Scientist: A tyrosine on a strand of the target, a DUF1801 domain-containing protein from Micrococcales, lies against a helix of this 65-residue minibinder.

The target sequence is MRAPLRQQWAGAARTSKSGARSSGTAKSSTRTPDAGASASGPATGPTDVDPRAYIDSLATPRRRVHGHLLLDIYSEVTGEPPVMWGPTMIGYGTYDYTYASGWSGTYFRSGFAPRKAALSLYGLPQEDDAPELWARFGKHRRGASCVYVNKPEDIDLDVLRELIRIGWESDSPHC

The starting binder is SPRAIFNEYFDEDGLSPPGDLAYRPLLAGAITEAEFRAFAREDSRINRAALRALREEDDDYDDDD

Backbone model:
């Protein structure tokens, strides 16, 4: 593993200071847009695709059921509306990050992607931040930046709710 | 191009919030193409190993498999 680069990016501070729900008319400071970020543009961002319609479009009937279940769980725990991020990810909330180089951006704070191979779960705490919960969670595997679960029946959904809540409320690095 | 390099290791359906986090520094010139490729290769290795291990745990209750 290229620890310095991954640790640098994984250690990027997550701030919940954004008033993402704030409806104020406060104007952000003017800055030069990244118009030079051509067709290869910045990373995946939010879209206006309806997450429920996306889930209904999944080819695998069980993944449609799984997607709606996770949609309800994440929405309940976070208290935020779901937003599609890129073509396949369903994200909740936002956070800002800044690398040591000063480069910055915005990602969703918590979310999931119902994929053919597995359910990908994002924004959950690291193993060491909730070891007793992870011990009770059920069958899962940790990827580089997410947790993989084959199906909801393999895990304790109340434990999932707590793991989502901890990650949602934390400024610590997460999966 | 940076997008072509990204697509070599992360497909558009993929494993993307960490890939996006690595991809943005590449776009900004904060890391080299070689550094990004090393990160992407290791990221992909970890994810593939995790998915393989998950499937080997006899988790298939889908009768359509």

Colleague: That is target Tyr148. Everything we say about structures and binding comes from computed predictions, not measurements. Each candidate is compared with the reference, the best design so far. Swapped residues are the binder's, and the partners they touch are the target's.

Scientist: Leu51 rests on Tyr148, and Glu57 forms a salt bridge with Arg141. Is predicted binding lower or higher with phenylalanine in place of Leu51 and glutamine in place of Glu57?

Colleague: Lower. Phe51 adds Ala117 and Ala118, while Gln57 touches Lys139 and hydrogen-bonds to Arg141. Losing the charge pair may outweigh these gains, though either swap could be responsible.

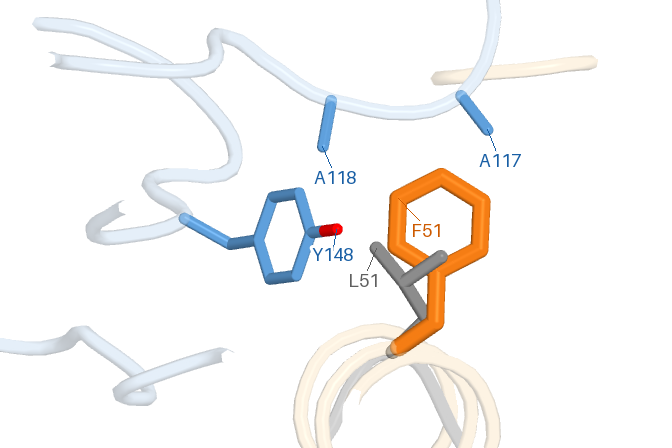
Phenylalanine in place of Leu51 near Ala117, Ala118 and Tyr148, with the old side chain gray, the new orange and target residues blue. Here and below, any dashes link polar atoms that lie close in one sampled model; the description keeps to bonds found in a majority of the models.

Scientist: Leu15 grazes Arg115, Ser145 and Tyr148; Asn47 touches Tyr148 and hydrogen-bonds to Ala144's backbone. Do tyrosine in place of Leu15 and glutamate in place of Asn47 weaken the interaction?

Colleague: Yes, the modelled interaction weakens. Tyr15 meets Ala43, Pro87 and Arg115. Glu47 bonds to Tyr148 instead of Ala144, perhaps because it lacks asparagine's hydrogen-bond donor.

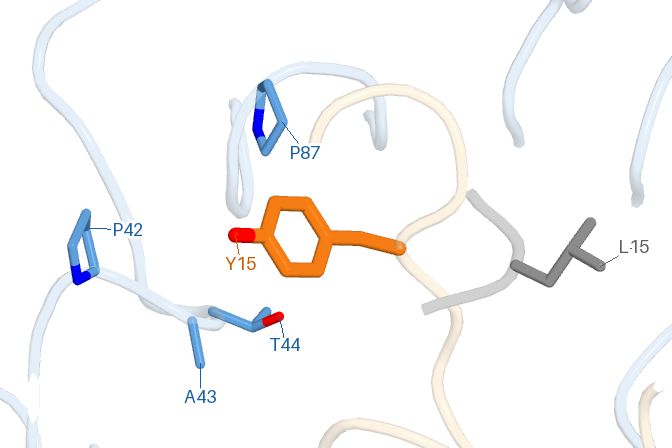
Tyrosine in place of Leu15, overlaid near target Ala43 and Pro87.

Scientist: Pro25 lies against Tyr99, and Leu27 brushes Ser40 and Gly41. Explain what arginine in place of Pro25 and glycine in place of Leu27 do.

Colleague: They leave predicted binding about unchanged. Arg25 keeps Tyr99 and adds Trp103, while position 27 has little contact to lose.

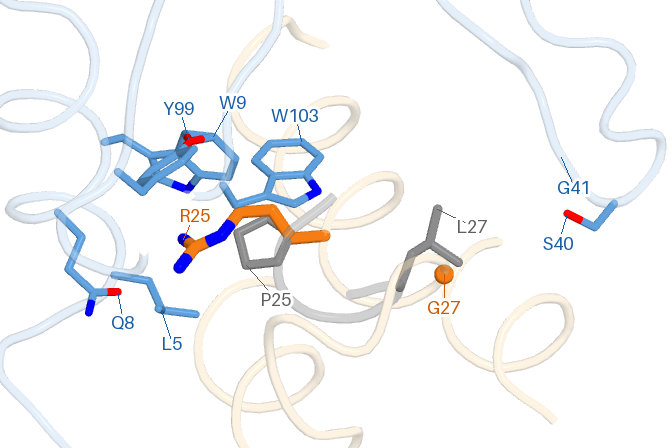
Arginine in place of Pro25 and glycine in place of Leu27, with target Ser40, Tyr99 and Trp103.

Scientist: Glu33 has no lasting partner, while Glu57 pairs with Arg141. How does a candidate with proline in place of Glu33 and aspartate in place of Glu57 rank?

Colleague: Level with the reference in predicted binding. Pro33 stays off the target, and Asp57 keeps the salt bridge, suggesting that a shorter acid suffices.

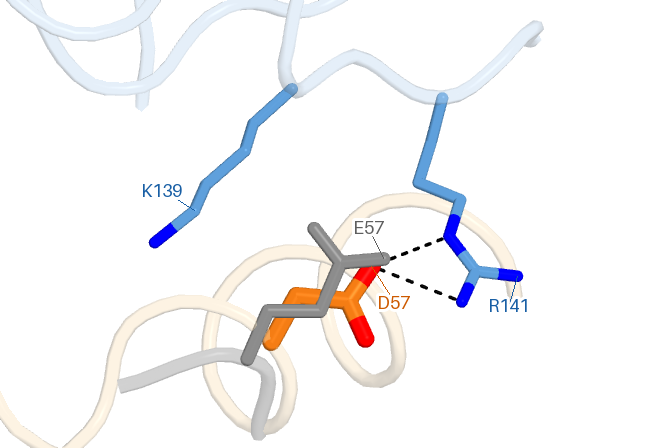
Aspartate in place of Glu57, with target Lys139 and Arg141.

Scientist: Glu42 makes no steady contact, and Asp60 only skims Lys151. Is binding lower or higher with aspartate in place of Glu42 and valine in place of Asp60?

Colleague: Far lower in the prediction, which cannot place the binder reliably. Those sparse contacts don't explain the drop.

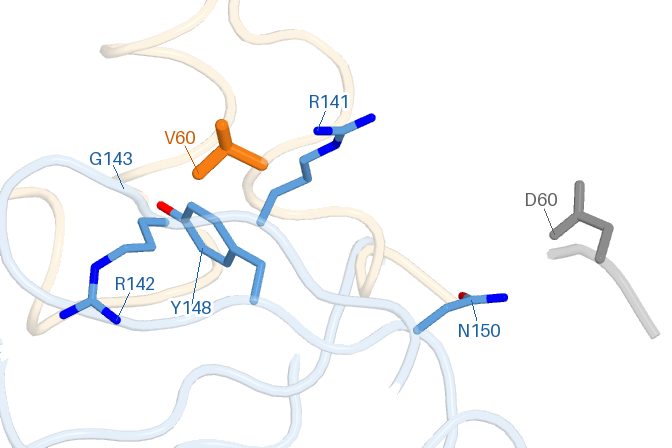
Valine in place of Asp60, overlaid on the reference pose with target Arg141 and Asn150.

Scientist: Ile46 covers Gly143 and Ala144; Leu54 nestles among His140, Arg141, Tyr148, Val149 and Asn150. Do leucine in place of Ile46 and serine in place of Leu54 weaken the interaction?

Colleague: Yes, predicted binding falls sharply, with no dependable pose. Small, polar serine probably cannot fill Leu54's niche, although the other swap may contribute.

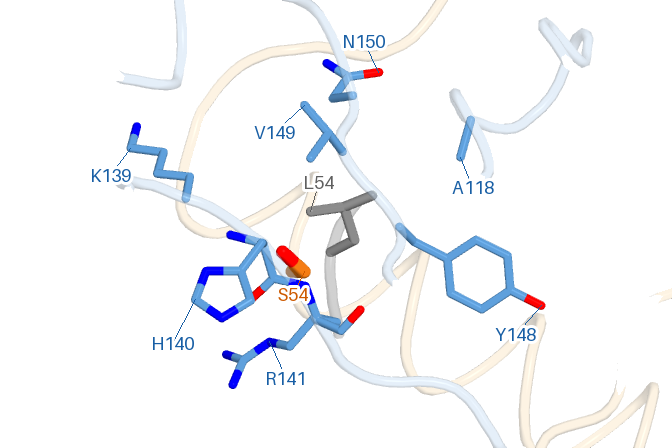
Serine in place of Leu54, overlaid on the reference pose with target His140, Tyr148 and Val149.

Scientist: Leu15 touches the target lightly, and Gly19 has no regular partner. What do tyrosine in place of Leu15 and alanine in place of Gly19 do?

Colleague: They leave computed binding much the same. Tyr15 touches Met89 and hydrogen-bonds with Pro42, Thr44 and Arg115; Ala19 adds no contact. Tyrosine being tolerated here points toward Glu47 as the earlier liability.

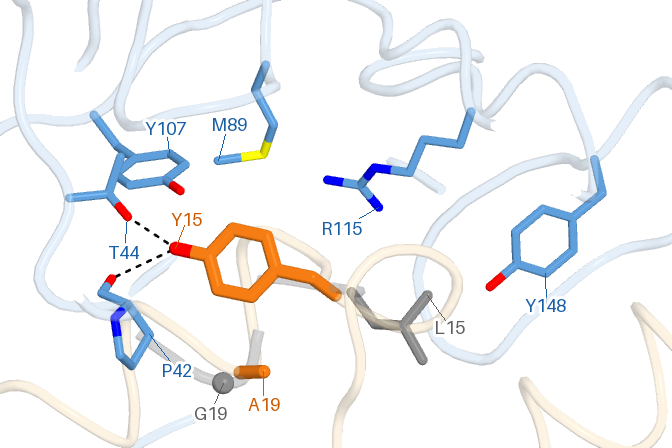
Tyrosine in place of Leu15 and alanine in place of Gly19, with target Pro42, Thr44 and Met89.

Scientist: Phe39 leans on Arg6, and Asp62 grazes target Arg62. Where do aspartate in place of Phe39 and glutamate in place of Asp62 rank?

Colleague: Level with the reference, as modelled. The binder shifts, with Asp39 forming a salt bridge to Arg2 and touching Pro4 and Leu5, while Glu62 is free. The new contacts may offset the lost ring.

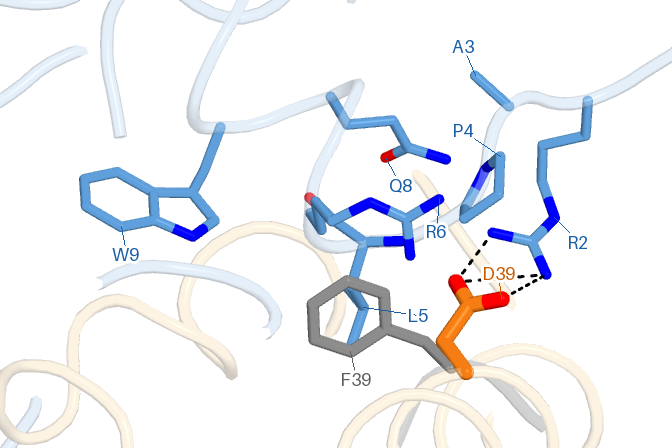
Aspartate in place of Phe39, with target Arg2, Leu5 and Arg6.

Scientist: Asp20 hydrogen-bonds to Thr44 and touches Tyr107; Arg24 lies on Trp103. Is binding lower or higher with tyrosine in place of Asp20 and tryptophan in place of Arg24?

Colleague: Neither; it is predicted to be essentially the same. Tyr20 disengages, but Trp24 keeps Trp103 and adds Pro33, Ala37 and Ala43, possibly compensating.

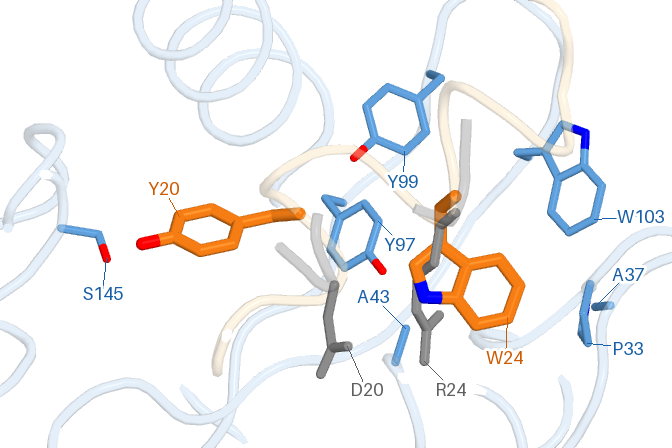
Tyrosine in place of Asp20 and tryptophan in place of Arg24, with target Pro33, Ala37 and Trp103.

Scientist: Leu21 contacts Tyr97, and its backbone bonds to Tyr99. Does valine in place of Leu21 weaken the interaction?

Colleague: No, the modelled interaction is essentially unaffected. Val21 meets Trp9, Tyr97 and Tyr99, so a smaller hydrophobic group seems adequate among these rings.

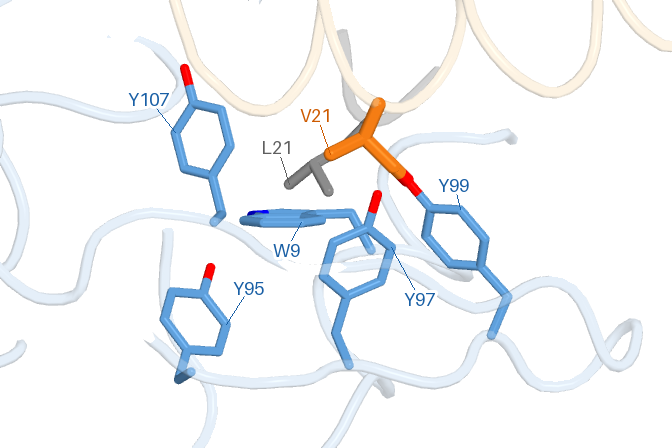
Valine in place of Leu21, with target Trp9, Tyr97 and Tyr99.

Scientist: Asp13's backbone bonds to Arg115, and Leu54 fills its niche beside Tyr148. Explain the effect of glutamine in place of Asp13 and arginine in place of Leu54.

Colleague: They severely impair predicted binding, leaving the pose uncertain. Long, charged arginine may fit poorly beside Arg141. Both candidates replacing Leu54 suffer, though neither isolates that swap.

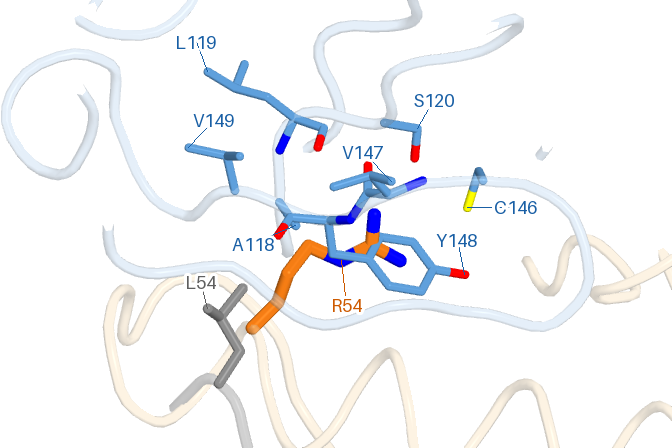
Arginine in place of Leu54, overlaid on the reference pose with target Tyr148 and Val149.

Scientist: Pro25 touches Tyr99, and Ala28 touches Trp103. How should leucine in place of Pro25 with tyrosine in place of Ala28 be ranked?

Colleague: Level with the reference in expected binding. Both lie against Trp103, but binder Pro18 and Phe39 lose contacts, perhaps cancelling any gain.

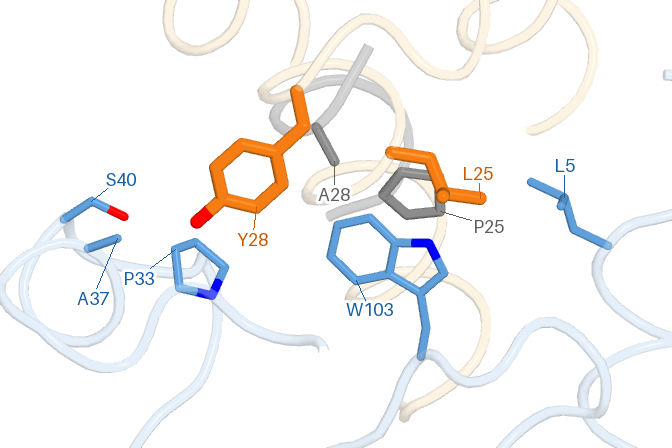
Leucine in place of Pro25 and tyrosine in place of Ala28, overlaid near target Trp103.

Scientist: Pro25 sits on Tyr99, while Asp43 touches Ala144 and pairs with Arg6. Is binding lower or higher with glutamine in place of Pro25 and glutamate in place of Asp43?

Colleague: Higher, by prediction, so this becomes the reference. Gln25 rests on Trp103, and Glu43 keeps both partners. Replacing proline and aspartate may steady their helices, but the two effects cannot be separated.

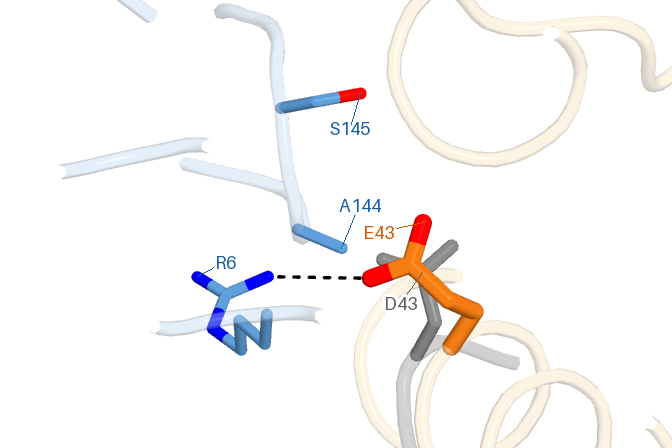
Glutamate in place of Asp43, with target Arg6, Ala144 and Ser145.

Scientist: Now Leu15 contacts Pro87 and bonds through its backbone to Arg115; Pro18 meets Trp9 and Ser145. Do lysine in place of Leu15 and glutamine in place of Pro18 weaken the interaction?

Colleague: No, the predicted interaction tightens, and both swaps carry forward. Lys15 makes only glancing contacts, and Gln18 keeps Ser145. Binder Asp13 trades its Arg115 bond for Ala117's backbone, and binder Ser16 bonds to Ser145, so the benefit may come from the loop resettling.

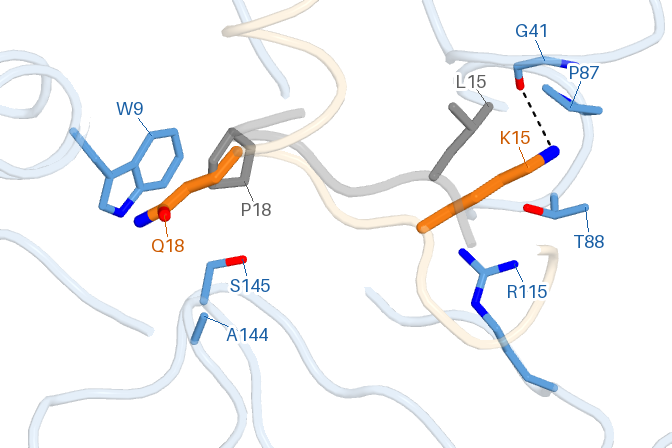
Lysine in place of Leu15 and glutamine in place of Pro18, with target Pro87, Arg115 and Ser145.

Scientist: Gln18 rests against Ser145. What does histidine in place of Gln18 do?

Colleague: It impairs computed binding. His18 adds Trp9, but binder Asp13 loses its Ala117 bond and binder Pro17 leaves Phe108. The ring may nudge the neighbouring loop aside.

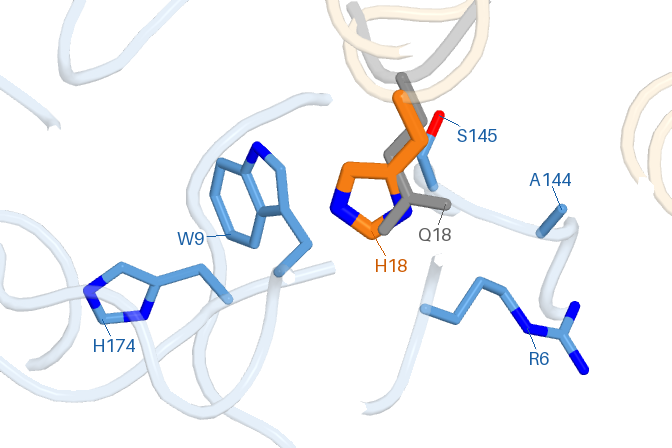
Histidine in place of Gln18, with target Trp9 and Ser145.

Scientist: Leu21 now touches Tyr97 and Tyr107, and Phe39 touches Leu5. Where do proline in place of Leu21 and tyrosine in place of Phe39 rank?

Colleague: Far below the reference in predicted binding. The binder shifts, Pro21 meets Tyr99, Tyr39 meets Arg6, and the loop's bonds to Ala117 and Ser145 vanish. Proline, lacking a backbone NH, plausibly distorts the second helix, though Tyr39 may share the blame.

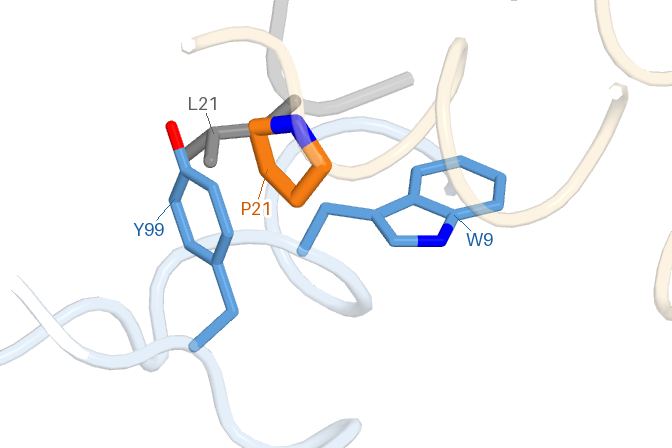
Proline in place of Leu21, overlaid near target Trp9 and Tyr99.

Scientist: Gly14, in the loop, has no steady partner. Is binding lower or higher with asparagine in place of Gly14?

Colleague: Higher in the prediction, and the swap is kept. Asn14 merely brushes Tyr148, but binder Lys15 now bonds to Ala39's backbone and lies against Arg115 despite their like charges. Replacing flexible glycine may help organize the loop.

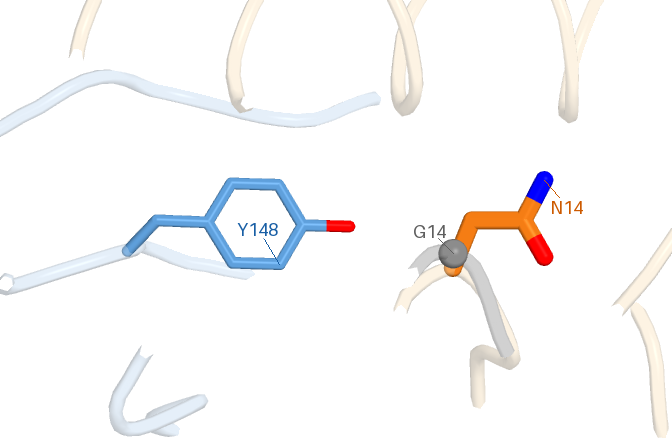
Asparagine in place of Gly14, with target Tyr148.

Scientist: Which design is best overall?

Colleague: The one carrying Asn14, Lys15, Gln18, Gln25 and Glu43. It has a confidently modelled interface and far better predicted binding than the start.

Its sequence is SPRAIFNEYFDEDNKSPQGDLAYRQLLAGAITEAEFRAFAREESRINRAALRALREEDDDYDDDD

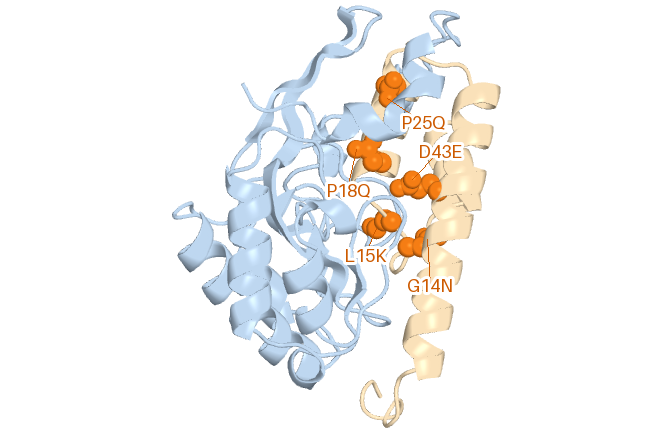
The final complex, with the target pale blue, the binder pale orange and changed side chains as orange spheres.

Scientist: What does this target want from a binder?

Colleague: Along the binder's third helix, the predictions favor leucines at 51 and 54 against Tyr148, asparagine at 47 bonding to Ala144's backbone, glutamate at 43, and an acid at 57 facing Arg141. The second helix meets the target's aromatic patch, favoring leucine or valine at 21 against Tyr97 and tolerating varied side chains around Trp103, with glutamine at 25 in the best design. Asn14, Lys15 and Gln18 appear to help by arranging the binder's loop.

They disfavor histidine at 18 and, less certainly because the swaps come paired, serine or arginine at 54, glutamate at 47, glutamine at 57, proline at 21, and Asp42 with Val60. Extra contacts from a bigger ring do not by themselves mean better predicted binding.